Antibody Fv substitutions against a nuclear transport factor 2 family protein

The target was a nuclear transport factor 2 family protein from Actinomycetes, or possibly one domain of it.

Target sequence: MAGSAPPGAAEREVRAIHQRWAEETAAKDLDGLMAHVAEDVVSYEHAGPLGYRGIEEVREICRNGLAASPGPVAWDIPDLTVRVGGDLAVAWGLEHIRSTGADGSTAETWSRGTRVFERRDGGWAMVHQHLSFPLPS

The binder was an antibody Fv, the variable domains of a heavy chain (HC) and a light chain (LC).

Starting sequence: VH: EVQLVQSGAEVKKPGASVKVSCKASGYTILYYTTHWVRQAPGQGLEWIGGINPGRHLKVYRRKFQGRVTMTADTSTSTVYMELSSLRSEDTAVYYCAREGGKGEFDVWGQGTLVTVSS VL: DVQVTQSPSSLSASVGDRVTITCRSSQSIDPSLPWQSISWYLHKPGKAPQLLIYEITNRASGVPDRFSGSGSGTDFTLTISSLQPEDFATYYCMQIWGHWRTFGQGTKVEIK

A model of the two together, with the target as the first chain:
């Protein structure tokens, strides 16, 4: 098989959302981070209750995640996979998280995430995410 | 039962390195954060850092960043802390501790005395 | 830098006394968040530290009822309601914040 076909416009848009999220995380720009989150989003998080519903609950989770890193924070998905089918897209990969303590020390960790996007007025919006660490045995 | 058993006492010269081991039994270290804490003579407890192999997490207190390396071998259920460029003020008892579900240190190793003298 | 300050640095007490140790953090602790908390430890010479209290108020398994923890915001307290001979030790609070841990400087409880 020759090389893969270039990504379509929808895939490029979903990838652009993830790139903006990486930039907005570094800037601690909570409003920017919420811009591509659907009002009716459902989020399954690493911990806490069985699930979170609605953008305001997701906003609070994000606010707390940024606050848990007193200094600079960075997030990205180096090997992001995106699949598009009509008005739905799914993206997944291992998430690389770098945090900074009050003394300037750094912490590095990985988690895994799967996100579902829906095409809406104004572009693609995340309607669901599932984030996890491996469970203790 | 859950246990942490550490390697024995070490005597080192300034400028050398020391590697302390912490072997866990009764649980898998893969999904837990193991922390290192030391106490120098006449001083209080001092947190050094932690490692969680399953999350690829490593965190080192700024004071030790550049001199400390934490590693894990899940096949032997052992965590290691290596401290380099040793100075006399690094003389201390070094403890490993497991992070429990609420972030507390619920299980501790017995301690390893590291003495740095010329 | 996070600062965690214990008071007093040392105290002398008799068996049966009520002992109170305070811990002040430079950062306010919101106990509704799982990544922020205070825990308390007992440490005797030649022994490993021992967990007494986690999540501010919860006694660890096997810890006697005479130990209790309380507090909110920046101020936290460990209370020993009736000091026993085995309670002469150094006590530490530890702040939990995300991946980071900060011990107070310790409070030595000595026999009078």
């Amino acid at each position: 098989m020759a090389g893969s076909a270039p990504p379509g416009a929808a895939e490029r848009e979903v990838r652009a959302i993830h790139q903006r999220w990486a930039e907005e995380t570094a800037a601690k720009d909570l409003d920017g981070l919420m811009a591509h989150v659907a009002e009716d989003v459902v989020s399954y998080e690493h911990a806490g209750p069985l699930g979170y519903r609605g953008i305001e609950e997701v906003r609070e989770i994000c606010r707390n995640g940024l606050a848990a890193s007193p200094g600079p924070v960075a997030w990205d998905i180096p090997d992001l996979t995106v699949r598009v089918g009509g008005d739905l897209a799914v993206a997944w990969g291992l998430e690389h998280i770098r945090s900074t303590g009050a003394d300037g020390s750094t912490a590095e960790t990985w988690s895994r995430g799967t996100r579902v996007f829906e095409r809406r007025d104004g572009g693609w919006a995340m309607v669901h995410q599932h984030l996890s660490f491996p469970l203790p045995s | 039962e859950v246990q942490l058993v550490q390697s024995g006492a070490e005597v080192k010269k300034p400028g050398a390195s020391v590697k302390v081991s912490c072997k866990a039994s009764g649980y898998t270290i893969l999904y837990y954060t193991t922390h290192w804490v030391r106490q120098a003579p006449g001083q209080g407890l001092e947190w050094i850092g932690g490692i969680n192999p399953g999350r690829h997490l490593k965190v080192y207190r700024r004071k030790f960043q550049g001199r400390v390396t934490m590693t894990a071998d899940t096949s032997t259920s052992t965590v290691y802390m290596e401290l380099s460029s040793l100075r006399s003020e690094d003389t201390a008892v070094y403890y490993c501790a497991r992070e429990g579900g609420k972030g507390e240190f619920d299980v501790w190793g017995q301690g390893t005395l590291v003495t740095v003298s010329s | 830098d996070v600062q965690v300050t214990q008071s007093p640095s040392s105290l002398s007490a008799s068996v049966g006394d009520r002992v109170t140790i305070t811990c002040r953090s430079s950062q306010s602790i919101d106990p509704s968040l799982p990544w922020q908390s205070i825990s308390w430890y007992l440490h005797k010479p030649g022994k490993a530290p021992q967990l007494l209290i986690y999540e501010i108020t919860n006694r660890a398994s096997g810890v006697p009822d005479r130990f209790s923890g309380s507090g909110s915001g920046t101020d936290f307290t460990l209370t020993i309601s009736s000091l026993q001979p085995e309670d002469f030790a150094t006590y530490y609070c530890m702040q939990i914040w995300g991946h980071w841990r900060t011990f107070g400087q310790g409070t030595k409880v000595e026999i009078k």

Numbering is sequential along each chain, and residues without an HC or LC label are the target's. The site comprised a strand hairpin from Ser99 to Trp110, a helix and loop from Asn64 to Pro70, and the tail from Phe133 to Ser137. All structures and binding effects here were model predictions, and experiments might show otherwise. Each candidate was built from and compared with the reference, the best design so far, initially the starting sequence.

1. The first candidate combined HC Tyr32→Phe in CDR-H1 with HC Gly54→Leu in CDR-H2. The tyrosine had rested on Pro136, and the glycine had grazed Pro134. This sequence was predicted to bind about as tightly as the reference and was not kept. The leucine reached Phe133 and Pro134, but the phenylalanine had no lasting contact, and HC Tyr31 left Pro134 and Leu135. Gains and losses along the tail may have cancelled.

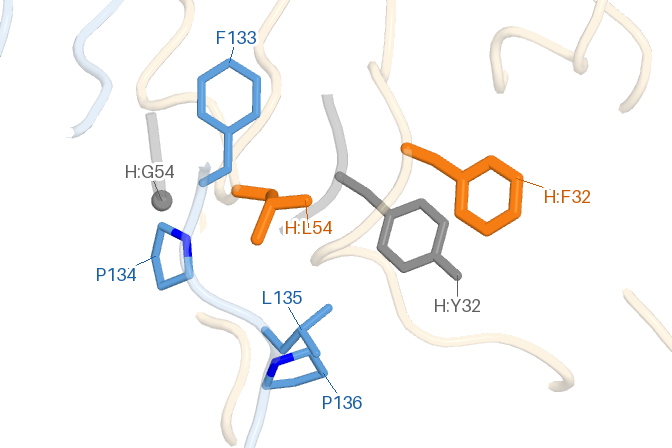
HC Gly54→Leu and HC Tyr32→Phe beside Phe133 to Pro136, with old side chains gray, new ones orange and target residues blue. These views use one predicted model apiece and draw its polar contacts as dashes; the text follows the consensus of the predictions, so the two can differ.

2. HC Gly54→Tyr came with LC His99→Lys in CDR-L3. The glycine had lain near Pro134, the histidine against Ala107. Predicted affinity was reduced. The tyrosine met Phe133 and Leu135, and the lysine kept Ala107 while hydrogen-bonding to Ser99. However, HC Tyr31 lost Pro134 and Pro136, and HC Arg55 lost its backbone hydrogen bond with Trp110. Accommodating the new ring may have displaced its neighbors, although neither substitution was tested alone.

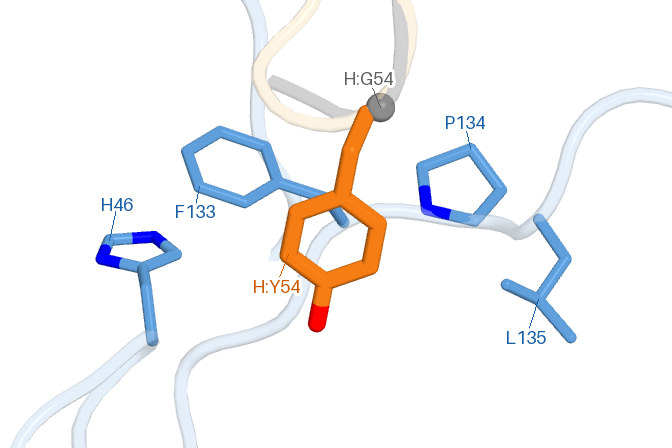
HC Gly54→Tyr near His46 and Phe133 to Leu135, with the old binder overlaid on the new pose.

3. LC Trp97→Arg and LC Trp100→Thr changed both CDR-L3 tryptophans. The first had leaned on Pro70; the second had covered Ser99, Thr100, Gly101 and Ala107 and hydrogen-bonded to Ser105. In the model, the pair seemed to hurt binding badly. The arginine found no stable partner, and the threonine touched only Asp103. Polar side chains probably could not replace the broad rings against the proline and the hairpin face.

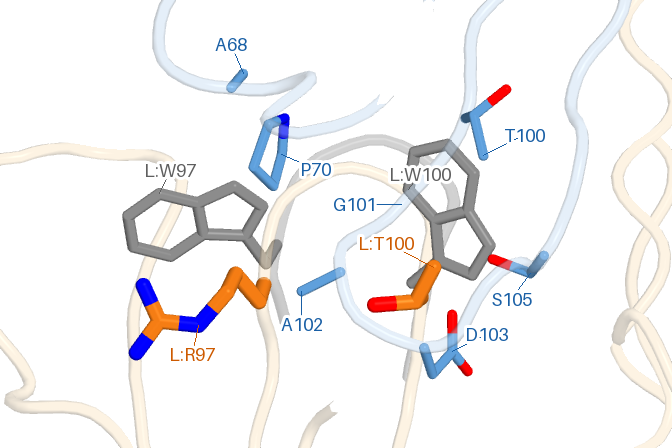
LC Trp97→Arg and LC Trp100→Thr with Ala68, Pro70, Thr100 to Asp103 and Ser105.

4. HC His56→Ser shortened a CDR-H2 residue that had sat against Trp110. When it was introduced into the reference, predicted binding held roughly steady, and it was not retained. The serine only brushed Glu108, Thr109 and Trp110, suggesting that the histidine's contact had contributed little net benefit.

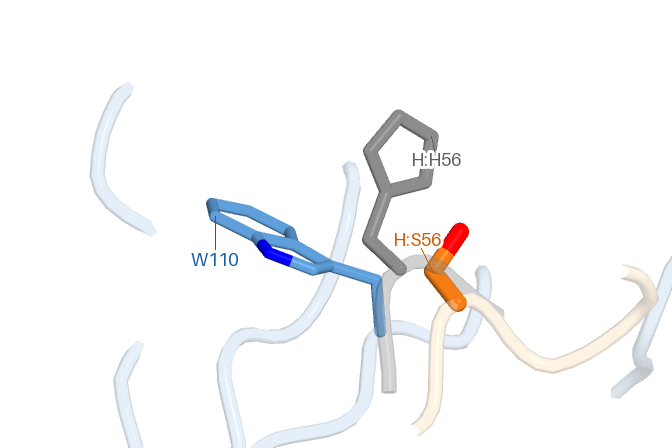
HC His56→Ser beside Trp110.

5. HC Tyr32→Phe was paired with HC Leu57→Ile in CDR-H2, replacing residues that had touched Pro136 and Thr109, respectively. The variant was predicted to be affinity-lowering. The phenylalanine again lost Pro136, while the isoleucine stayed on Thr109. Since candidate 1 had tolerated the phenylalanine, either the β-branched isoleucine fitted less well or HC Leu54 had masked a cost there. The contacts did not settle which.

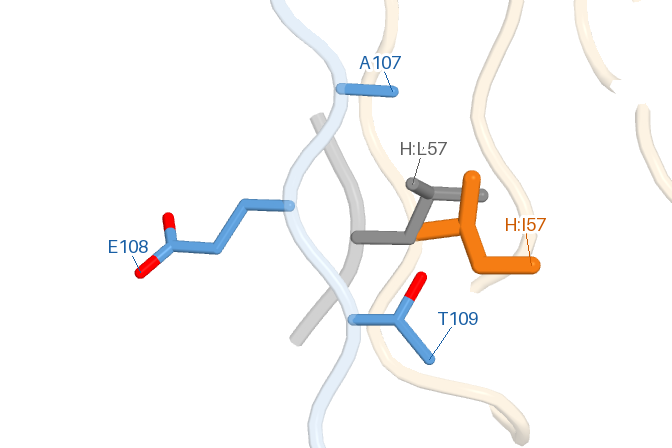
HC Leu57→Ile alongside Ala107, Glu108 and Thr109.

6. Next came HC Tyr31→Phe in CDR-H1 with HC Leu57→Pro. The tyrosine had spanned Pro134, Leu135 and Pro136, and the leucine had met Thr109. Given these substitutions, computed binding dropped sharply. The phenylalanine kept Leu135 and Pro136, and the proline still touched Thr109, but the HC Arg55 backbone lost its hydrogen bond to Thr109. Proline restricts backbone geometry, so distortion of CDR-H2 was a likelier cause than the missing hydroxyl.

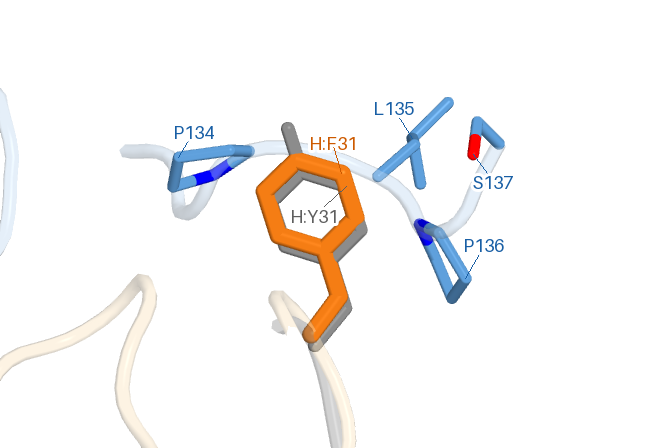
HC Tyr31→Phe beside Pro134 to Ser137.

7. HC Tyr31→Ala and HC His56→Tyr replaced the ring lying along Pro134 to Pro136 and the ring against Trp110. The sequence containing both was predicted to bind more tightly and became the reference. The alanine retained only Pro136, which HC Leu30 now also contacted, and the new tyrosine lay against Trp110. The larger aromatic may have suited the indole better, or the alanine may have let CDR-H1 settle against the tail. Neither could be credited separately.

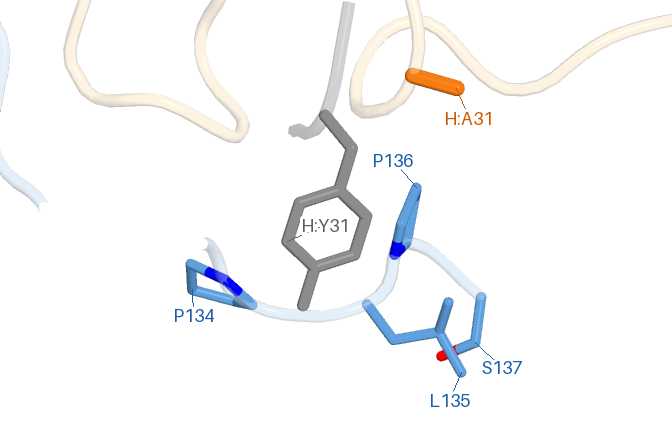
HC Tyr31→Ala beside Pro134 to Ser137.

8. LC Trp100→Phe was made alone, replacing the indole that had covered Ser99 to Gly101 and Ala107 and hydrogen-bonded to Ser105. Predicted affinity improved, and this candidate became the reference. The phenylalanine gave up Ser99 and the hydrogen bond but lay across Thr100, Gly101, Ser105, Thr106 and Ala107. Elsewhere, HC Gln65 bonded to the Gly104 backbone, LC Val2 reached Ala102, and LC Trp97 reached Ala68. The smaller ring probably let the hairpin seat more closely while preserving a flat nonpolar surface.

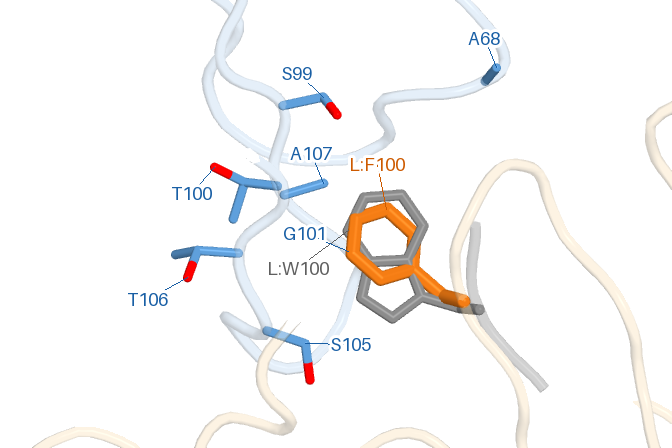
LC Trp100→Phe with Ala68, Ser99 to Gly101 and Ser105 to Ala107.

9. HC Lys58→Val in CDR-H2 accompanied LC Leu33→Met in CDR-L1. The lysine had paired backbone to backbone with Glu108, and the leucine had only skimmed Asn64 in this reference. The pair seemed binding-neutral in the model and was not kept. Valine preserved the hydrogen bond, as expected for a main-chain interaction, and methionine's fuller contact with Asn64 brought no evident gain.

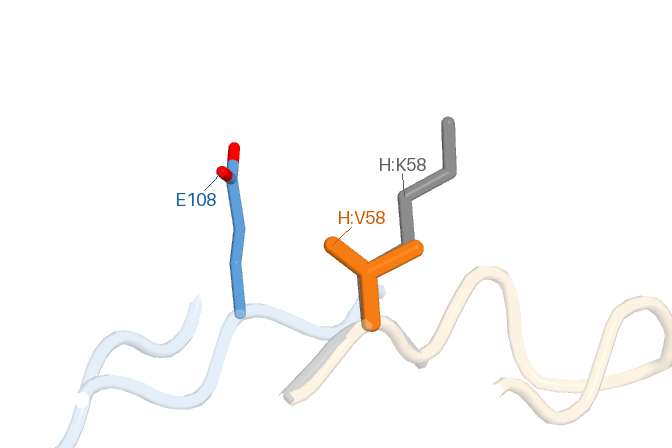
HC Lys58→Val beside Glu108.

10. HC Tyr56→His and HC Lys58→Pro altered the ring against Trp110 and the backbone partner of Glu108. With both introduced, predicted binding declined steeply. The proline disengaged, the histidine shifted to Thr109, and HC Leu57 took over the Glu108 pairing, while HC Arg55 lost its bonds to Thr109 and Trp110. Histidine had supported the original pairing in the starting design, so proline, which lacks an amide hydrogen, probably forced the strand out of register.

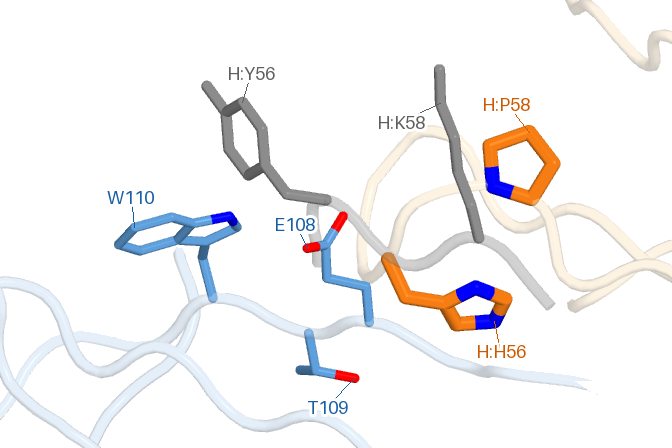
HC Tyr56→His and HC Lys58→Pro along Glu108 to Trp110.

11. HC Lys58→Arg exchanged one basic side chain for another at the residue paired with Glu108. The variant was computed to be affinity-preserving, and the reference stood. Arginine made the same backbone bond as lysine and valine, again suggesting that the main chain mattered more here than charge.

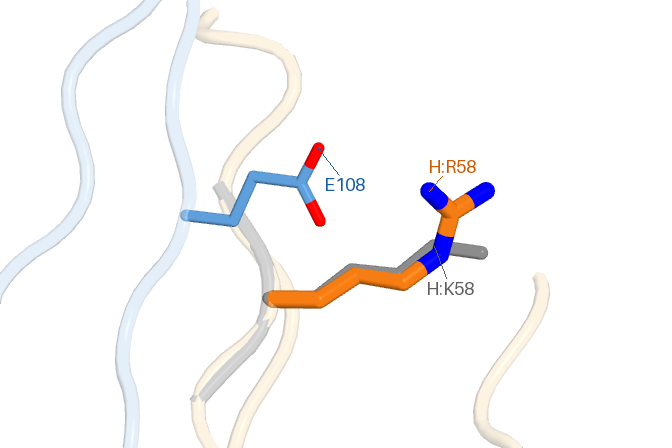
HC Lys58→Arg beside Glu108.

12. HC Tyr56→Phe removed the hydroxyl from the ring against Trp110. Predicted binding stayed about level, and tyrosine was retained. The phenylalanine contacted Trp110 and Pro134, although the backbone bond between HC Arg55 and Trp110 disappeared. The hydroxyl appeared dispensable, perhaps with the added contact offsetting the lost bond.

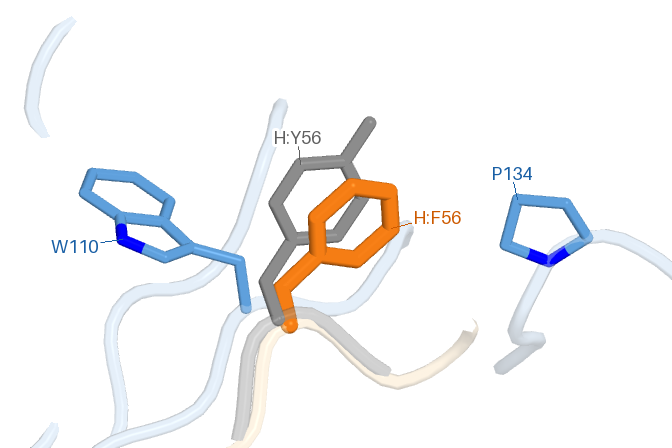
HC Tyr56→Phe with Trp110 and Pro134.

13. LC Trp35→Gln in CDR-L1 was combined with LC Trp97→Met. The former tryptophan had covered Asn64, Ala67 and Ala68; the latter had touched Ala68 and Pro70 and hydrogen-bonded to the Ala67 backbone. This sequence was predicted to bind more loosely. The glutamine made no persistent contact, and the methionine held only Pro70. Reduced aromatic coverage of the helix was the likely cost, though it could not be apportioned between the positions.

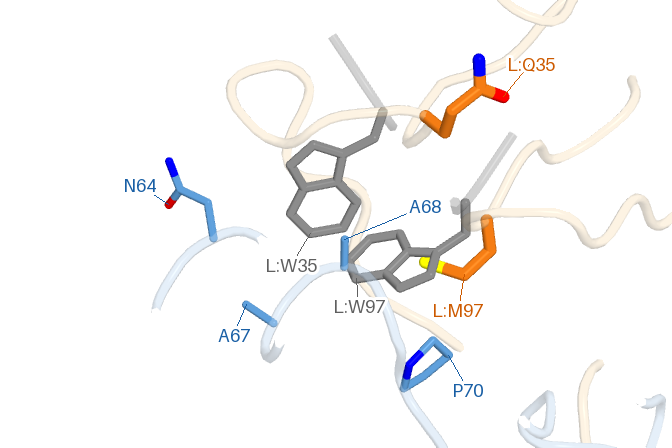
LC Trp35→Gln and LC Trp97→Met with Asn64, Ala67, Ala68 and Pro70.

14. HC Arg55→His changed the CDR-H2 residue that had rested on Phe133 and bonded through its backbone to Thr109 and Trp110. Predicted affinity was essentially unchanged, so arginine remained. Histidine reproduced these interactions, suggesting that they did not require the guanidinium group.

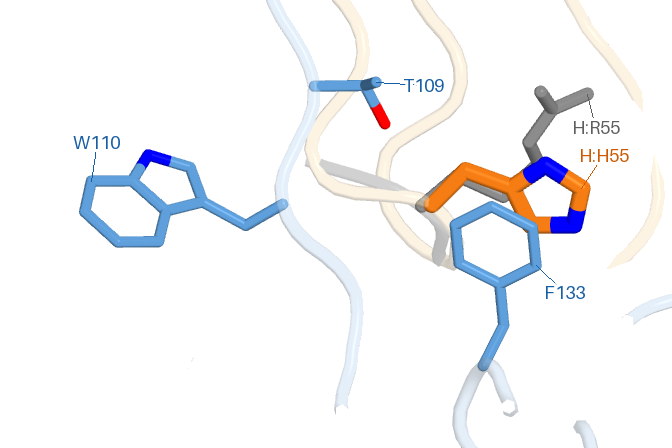
HC Arg55→His with Thr109, Trp110 and Phe133.

The best design overall was candidate 8, carrying HC Tyr31→Ala, HC His56→Tyr and LC Trp100→Phe. It was predicted to bind far better than the starting design, and its interface was modelled with confidence.

Final sequence: VH: EVQLVQSGAEVKKPGASVKVSCKASGYTILAYTTHWVRQAPGQGLEWIGGINPGRYLKVYRRKFQGRVTMTADTSTSTVYMELSSLRSEDTAVYYCAREGGKGEFDVWGQGTLVTVSS VL: DVQVTQSPSSLSASVGDRVTITCRSSQSIDPSLPWQSISWYLHKPGKAPQLLIYEITNRASGVPDRFSGSGSGTDFTLTISSLQPEDFATYYCMQIWGHFRTFGQGTKVEIK

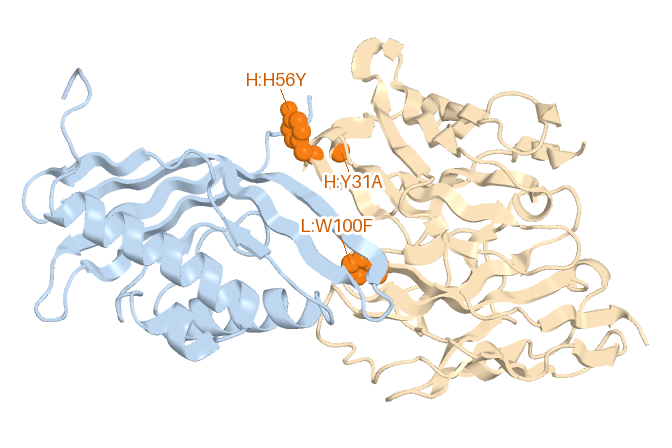
The final complex, with the target pale blue, the binder pale orange and side chains differing from the start as orange spheres.

Taken together, the predictions favored a binder whose HC backbone paired with the target strand, with HC positions 55, 58 and 60 facing Trp110, Glu108 and Thr106. Side chains there had some latitude: arginine or histidine served at HC 55, and lysine, arginine or valine at HC 58. Leucine remained the safest choice at HC 57. Tyrosine or phenylalanine at HC 56, against Trp110, was favored in combination with a small alanine at HC 31, beside Pro136.

From the LC, the predictions favored aromatic surfaces over the target's small residues: phenylalanine rather than tryptophan at LC 100 on the hairpin, and tryptophans at LC 35 and LC 97 over the helix and Pro70. The changes to avoid, each inferred from paired substitutions, were proline at HC 57 or HC 58, nonaromatic replacements for those LC rings, and tyrosine at HC 54 together with lysine at LC 99.